# Reading a minibinder interface on ribose-5-phosphate isomerase B

The target is ribose-5-phosphate isomerase B: MKIALASDHAGYKYKEIIKEWLKSRGYEVADFGTDSEESCSYTDFIRPAAEAVAEGKCDRGIVLGGSGNGEAITANKVRGIRCALCWDLRSARLSREHNNANVLSLGQRMMSIEEAIEIVELWLSTDFEGGRHQTRIDAIEK

The starting design is a 78-residue minibinder: GLTDEQVESFIEIAENFLDGKDADGFAVMRELGGSLPEEADQEKYLKVILAMFKLMANKKLSKEEVLSKLRKVIEAVR

The site is a helical surface where the target's I17, W21, I113 and I117 form a hydrophobic patch among charged residues, including K13, E20, E114 and E118. The binder meets it mainly with helices 2 and 3. Every structure and outcome here is computed, however plausible, and none is measured.

Each mutant is compared with the parent, the best design up to that point. Substitutions are always in the binder.

## 1. L50T and K54N

On helix 3, L50 lies against the target's E16, I17 and E20, and K54 against E20. With L50T and K54N, is binding tightened or loosened?

Greatly loosened, by the prediction, and the mutant finds no reliable pose. Both side chains become shorter, probably giving up contact surface, but their effects can't be separated.

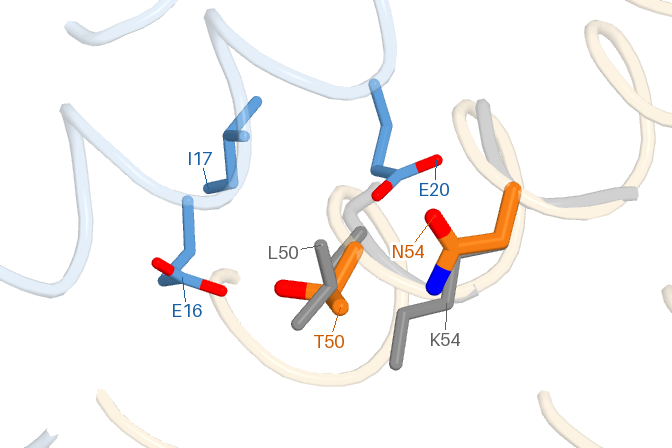
L50T and K54N overlaid on the parent's pose near E16, I17 and E20, with old side chains gray, new ones orange and target residues blue. Each close-up shows one of several predicted models, with close polar atoms joined by dashes; some don't hold up in repeat predictions, and the text doesn't count them.

## 2. L46G and F53Y

Also on helix 3, L46 touches the target's Y14, I17 and I113, while F53 touches I17, E20, W21 and I117. Are L46G and F53Y favourable for binding?

No, they are predicted to be strongly unfavourable, with no dependable placement. Glycine removes a hydrophobic side chain and tends to weaken helices, while tyrosine brings a hydroxyl to a largely nonpolar spot. Either could be responsible.

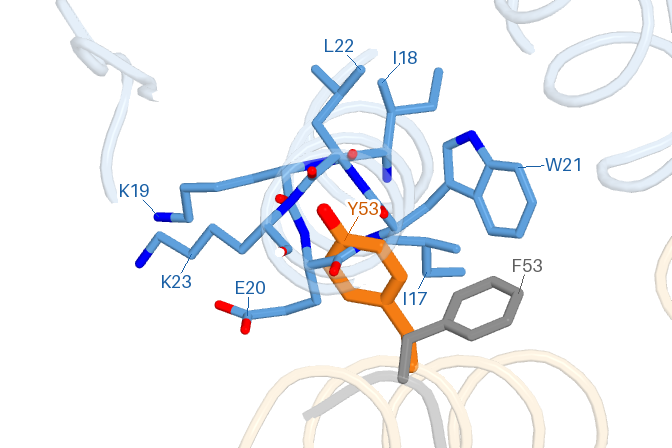
F53Y overlaid on the parent's pose, with target residues I17 through K23.

## 3. F53L

F53L alone replaces the ring that spans that hydrophobic patch. Compared with the parent, has binding improved?

No, predicted binding declines. L53 reaches only the target's E20. The binder's L46 picks up K13, but F17 loses the target's S24, and A57 loses K23 and S24. Leucine is hydrophobic, yet seems too small to cover what the ring covers.

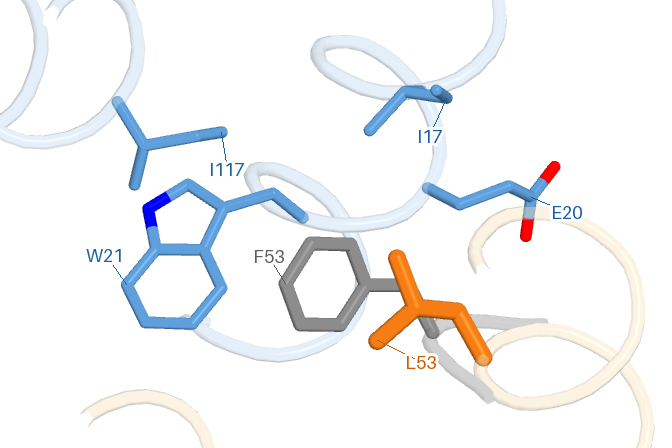
F53L with target residues I17, E20, W21 and I117.

## 4. F26W and E31K

On helix 2, F26 rests against the target's E114 and I117, while E31 has no lasting contact. Do F26W and E31K cost us any binding?

No, the prediction is a large gain, and this mutant becomes the parent. W26 keeps both contacts and adds the target's W21, although the binder's F17 lets go of S24, and I49 of I17. K31 makes no lasting contact, but its positive charge may suit this glutamate-rich site. Neither substitution can take the credit alone.

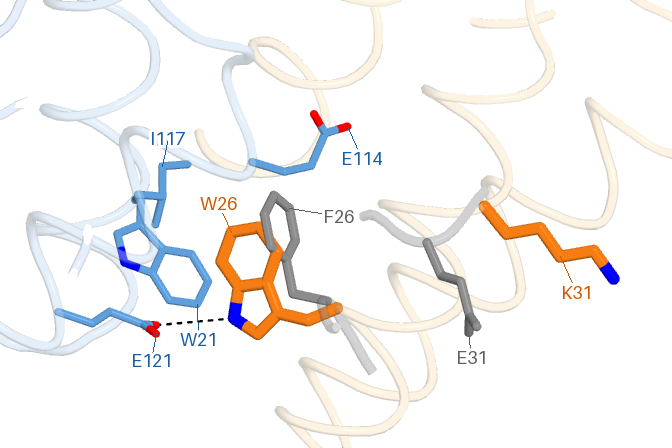
F26W and E31K with target residues W21, E114, I117 and E121.

## 5. F53A

In the new parent, F53 still meets the target's I17, E20, W21 and I117. Is the binder improved by F53A?

It appears not: predicted binding falls sharply, and no convincing pose emerges. A methyl group presumably leaves a hollow where the ring sat.

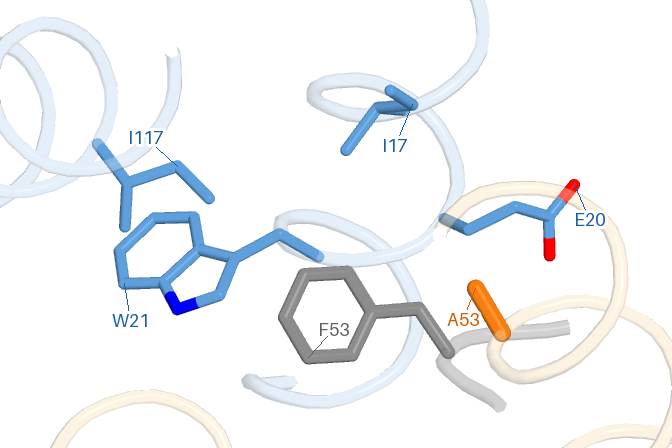
F53A with target residues I17, E20, W21 and I117.

## 6. R30Y and F53I

R30, on helix 2, touches the target's E114 and forms a salt bridge with E118, while F53 covers the patch. Is it true that R30Y with F53I would impair recognition?

True, and severely, in the model. Y30 hydrogen-bonds to the target's W21 and touches E114 and I117, but the salt bridge is gone. I53 keeps only I17 and E20, and the binder's L46, L50 and A57 also lose contacts. Tyrosine's new interactions apparently can't offset the combined losses.

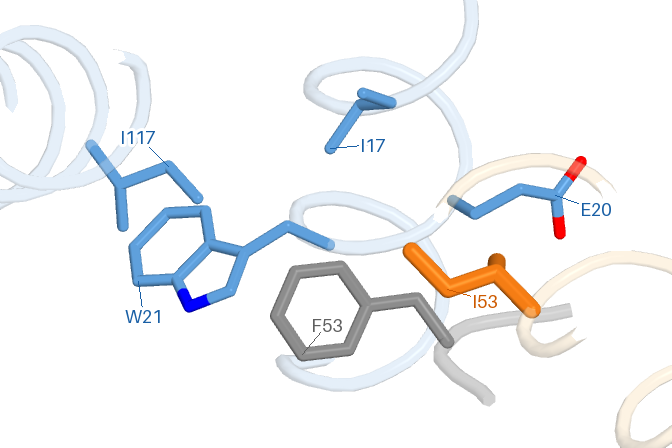
F53I with target residues I17, E20, W21 and I117.

## 7. M29R and F53L

M29, on helix 2, leans against the target's E114, and F53 against the patch. Do M29R and F53L tighten binding or loosen it?

They are expected to loosen it greatly, and the binder can't be placed with confidence. Arginine could in principle pair with E114, but F53L already hurt the earlier parent, so M29R's own effect is unclear.

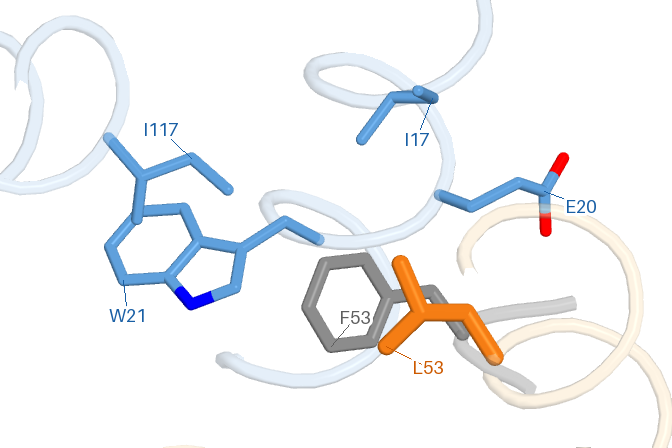
F53L with target residues I17, E20, W21 and I117.

## 8. F53L and K54A

The neighbours F53 and K54 both touch the target's E20, with F53 also reaching the patch. Is F53L with K54A a favourable change?

No, it is computed to be very unfavourable, leaving the pose uncertain. Removing a positive charge near E20 may compound the loss of the ring.

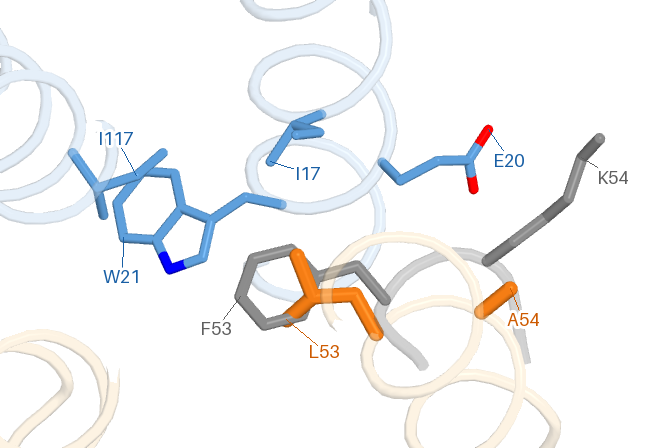
F53L and K54A with target residues I17, E20, W21 and I117.

## 9. Y45K and F53L

Y45, on helix 3, lies against the target's E114 and hydrogen-bonds to it, while F53 sits on the patch. Does Y45K with F53L bind better than the parent?

No, predicted binding is far worse. K45 forms a salt bridge with E114, but L53 again touches only E20. The binder's I49 regains the target's I17, while A57 loses K23 and S24. One new ion pair seems a poor trade for two aromatic rings.

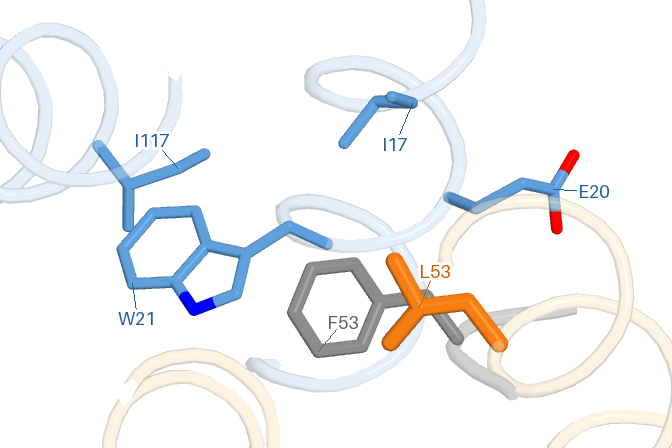
F53L with target residues I17, E20, W21 and I117.

## 10. L50S

L50 covers the target's E16, I17 and E20. Does L50S cost anything in binding?

Yes, a great deal is predicted to be lost. S50 only grazes I17 and E20. The position probably needs a sizeable nonpolar side chain, which would also fit the result of the mutant carrying L50T.

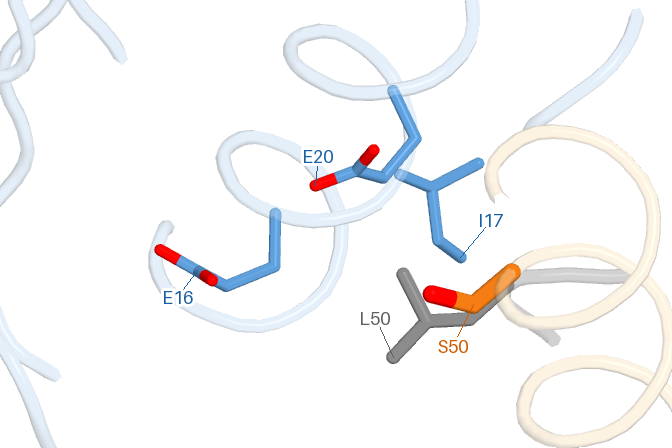
L50S with target residues E16, I17 and E20.

## 11. R30K

R30 touches the target's E114 and pairs with E118. Does R30K, which keeps the charge, improve the binder?

It appears not; modelled binding worsens greatly. K30 retains the salt bridge and lies against both glutamates, so the contacts don't explain the drop. Arginine's broad guanidinium group may offer something that lysine's amine cannot.

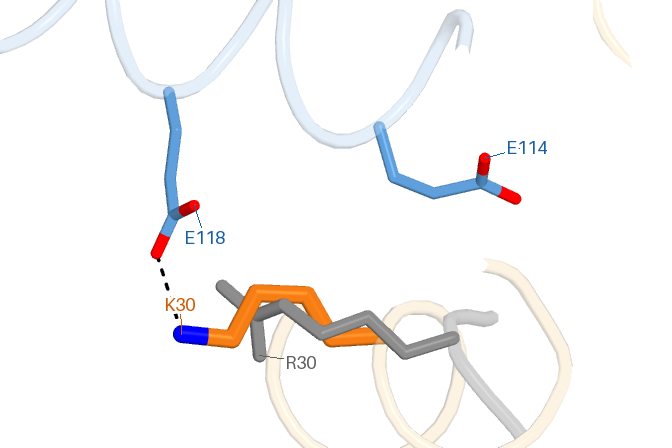
R30K with target residues E114 and E118.

## 12. A57T

A57, on helix 3, sits against the target's K23 and S24. True or false: A57T would impair recognition?

True, by a wide predicted margin. T57 keeps S24 but loses K23, while the binder's I49 regains I17. Threonine's branched side chain may be awkward in a close fit, and it suits helices less well than alanine.

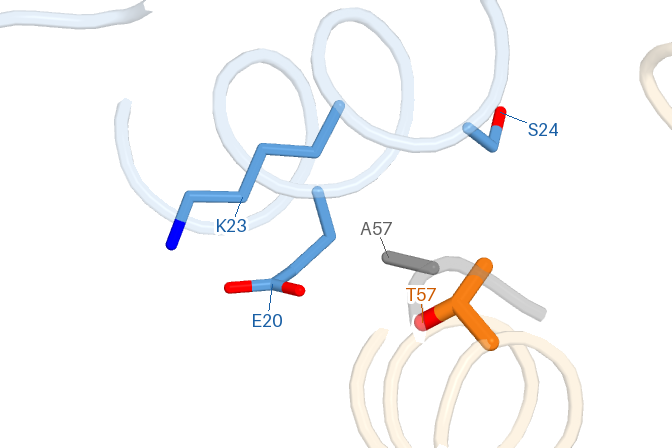
A57T with target residues E20, K23 and S24.

## 13. A57N

A57N puts an amide in place of the methyl that touches the target's K23 and S24. Is binding tighter or looser?

Much looser, the model suggests. N57 keeps both contacts and hydrogen-bonds to the target's E20 and to the backbone of E20 and S24. But the pose shifts: the binder's F17 and I49 regain contacts, while R30 loses E114, L50 loses E20 and F53 loses I117. Making room for asparagine seems to disturb the wider interface.

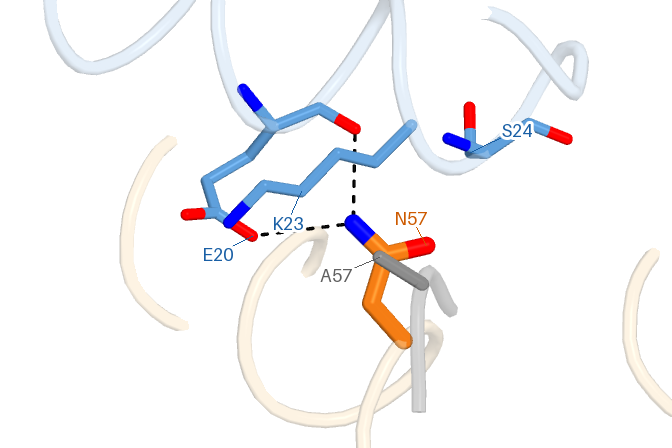
A57N with target residues E20, K23 and S24.

## 14. A57P

A57P places proline at the same spot, facing the target's K23 and S24. Is this favourable?

No, it is predicted to be highly unfavourable, with no trustworthy pose. Proline lacks the backbone NH that helical hydrogen bonding needs, so it may distort helix 3.

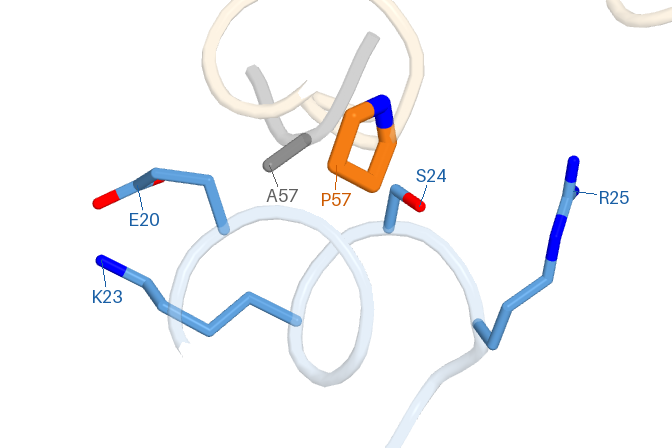
A57P overlaid on the parent's pose, with target residues E20, K23, S24 and R25.

## 15. F53V and A57T

F53 covers the patch, and A57, a turn away, meets the target's K23 and S24. Do F53V and A57T together improve on the parent?

No, computed binding declines steeply. V53 touches only the target's E20, and T57 hydrogen-bonds to it. The binder's L50 loses E20, while I49 regains I17. A57T is harmful alone, and uncovering the patch is unlikely to help.

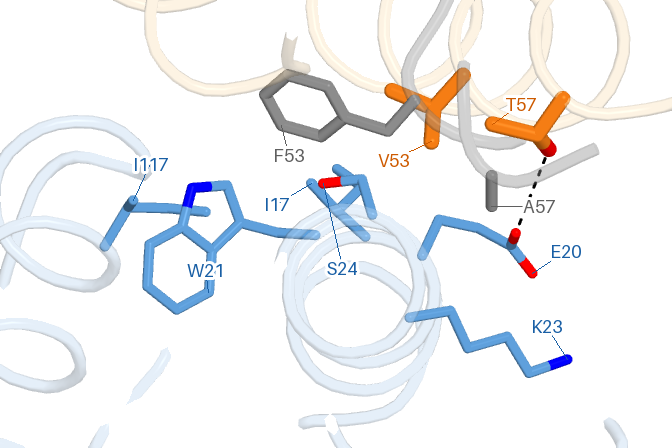
F53V and A57T with target residues I17, E20, W21, K23, S24 and I117.

## 16. Y45S

Y45 offers the target's E114 both a ring and a hydrogen bond. Is there a cost to Y45S?

Yes, a large predicted one, and the mutant has no well-defined pose. Serine keeps a hydroxyl but probably can't reach as far or replace the ring's surface.

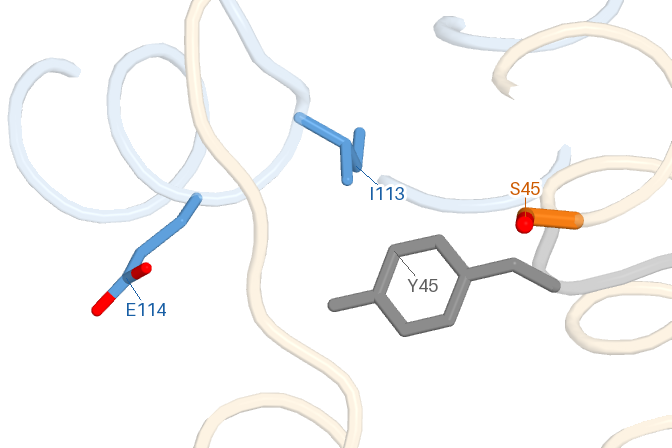
Y45S with target residues I113 and E114.

## 17. W26L

W26, on helix 2, touches the target's W21, E114 and I117. Is the binder improved by W26L?

It appears so: predicted binding improves, and this mutant, still carrying K31, becomes the parent. L26 touches only I117, so added contact can't explain the gain. Leucine may fit more easily or support the helix better. The result also cautions against crediting the earlier gain to tryptophan's bulk.

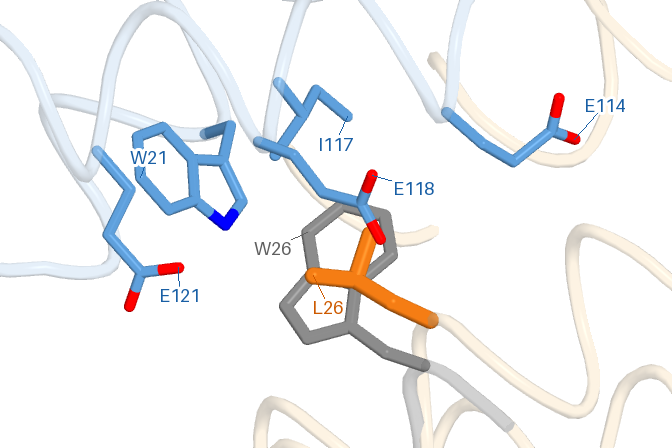
W26L with target residues W21, E114, I117, E118 and E121.

## 18. E39T and M56L

On helix 3, E39 has no lasting target contact, and M56 just brushes the target's S24. Would E39T and M56L impair recognition?

No, predicted recognition stays steady, and the parent is kept. T39 remains uninvolved and L56 still only brushes S24, which suggests that both positions are peripheral.

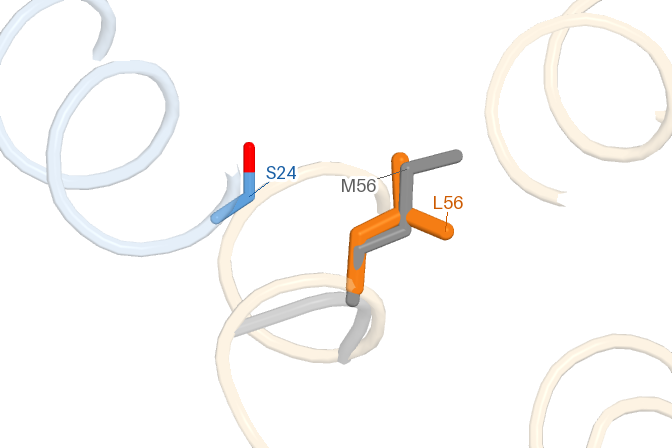
M56L with target residue S24.

## What this target wants

The best design overall is mutant 17, which differs from the start by F26L and E31K and is predicted to bind far better.

Its sequence is: GLTDEQVESFIEIAENFLDGKDADGLAVMRKLGGSLPEEADQEKYLKVILAMFKLMANKKLSKEEVLSKLRKVIEAVR

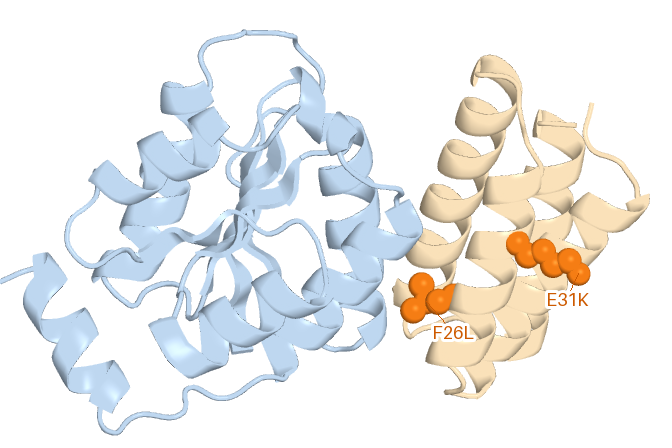
The final complex, with the target pale blue, the binder pale orange and side chains that differ from the start as orange spheres.

The predictions favor a hydrophobic face on helix 3: phenylalanine at 53 across the target's I17, E20, W21 and I117, leucine at 50 beside it, and a small alanine at 57 against K23 and S24. The binder's L46 adds contact with I17 and I113, though it is never changed alone. On helix 2, leucine at 26, against the target's I117, is preferred to tryptophan.

Around this core, they favor tyrosine at 45 for the target's E114 and arginine at 30 for E118. The final model also has salt bridges from the binder's E43 to the target's K13 and from D22 to R25, both untested, with D22 lying near the like-charged E121. K31 and K54 stay, although neither has an isolated effect to point to.

The predictions argue against shrinking the side chains at 45, 50 or 53, putting threonine, asparagine or proline at 57, and treating lysine as a stand-in for R30. New hydrogen bonds and salt bridges do not rescue any modelled mutant that disturbs the core's fit.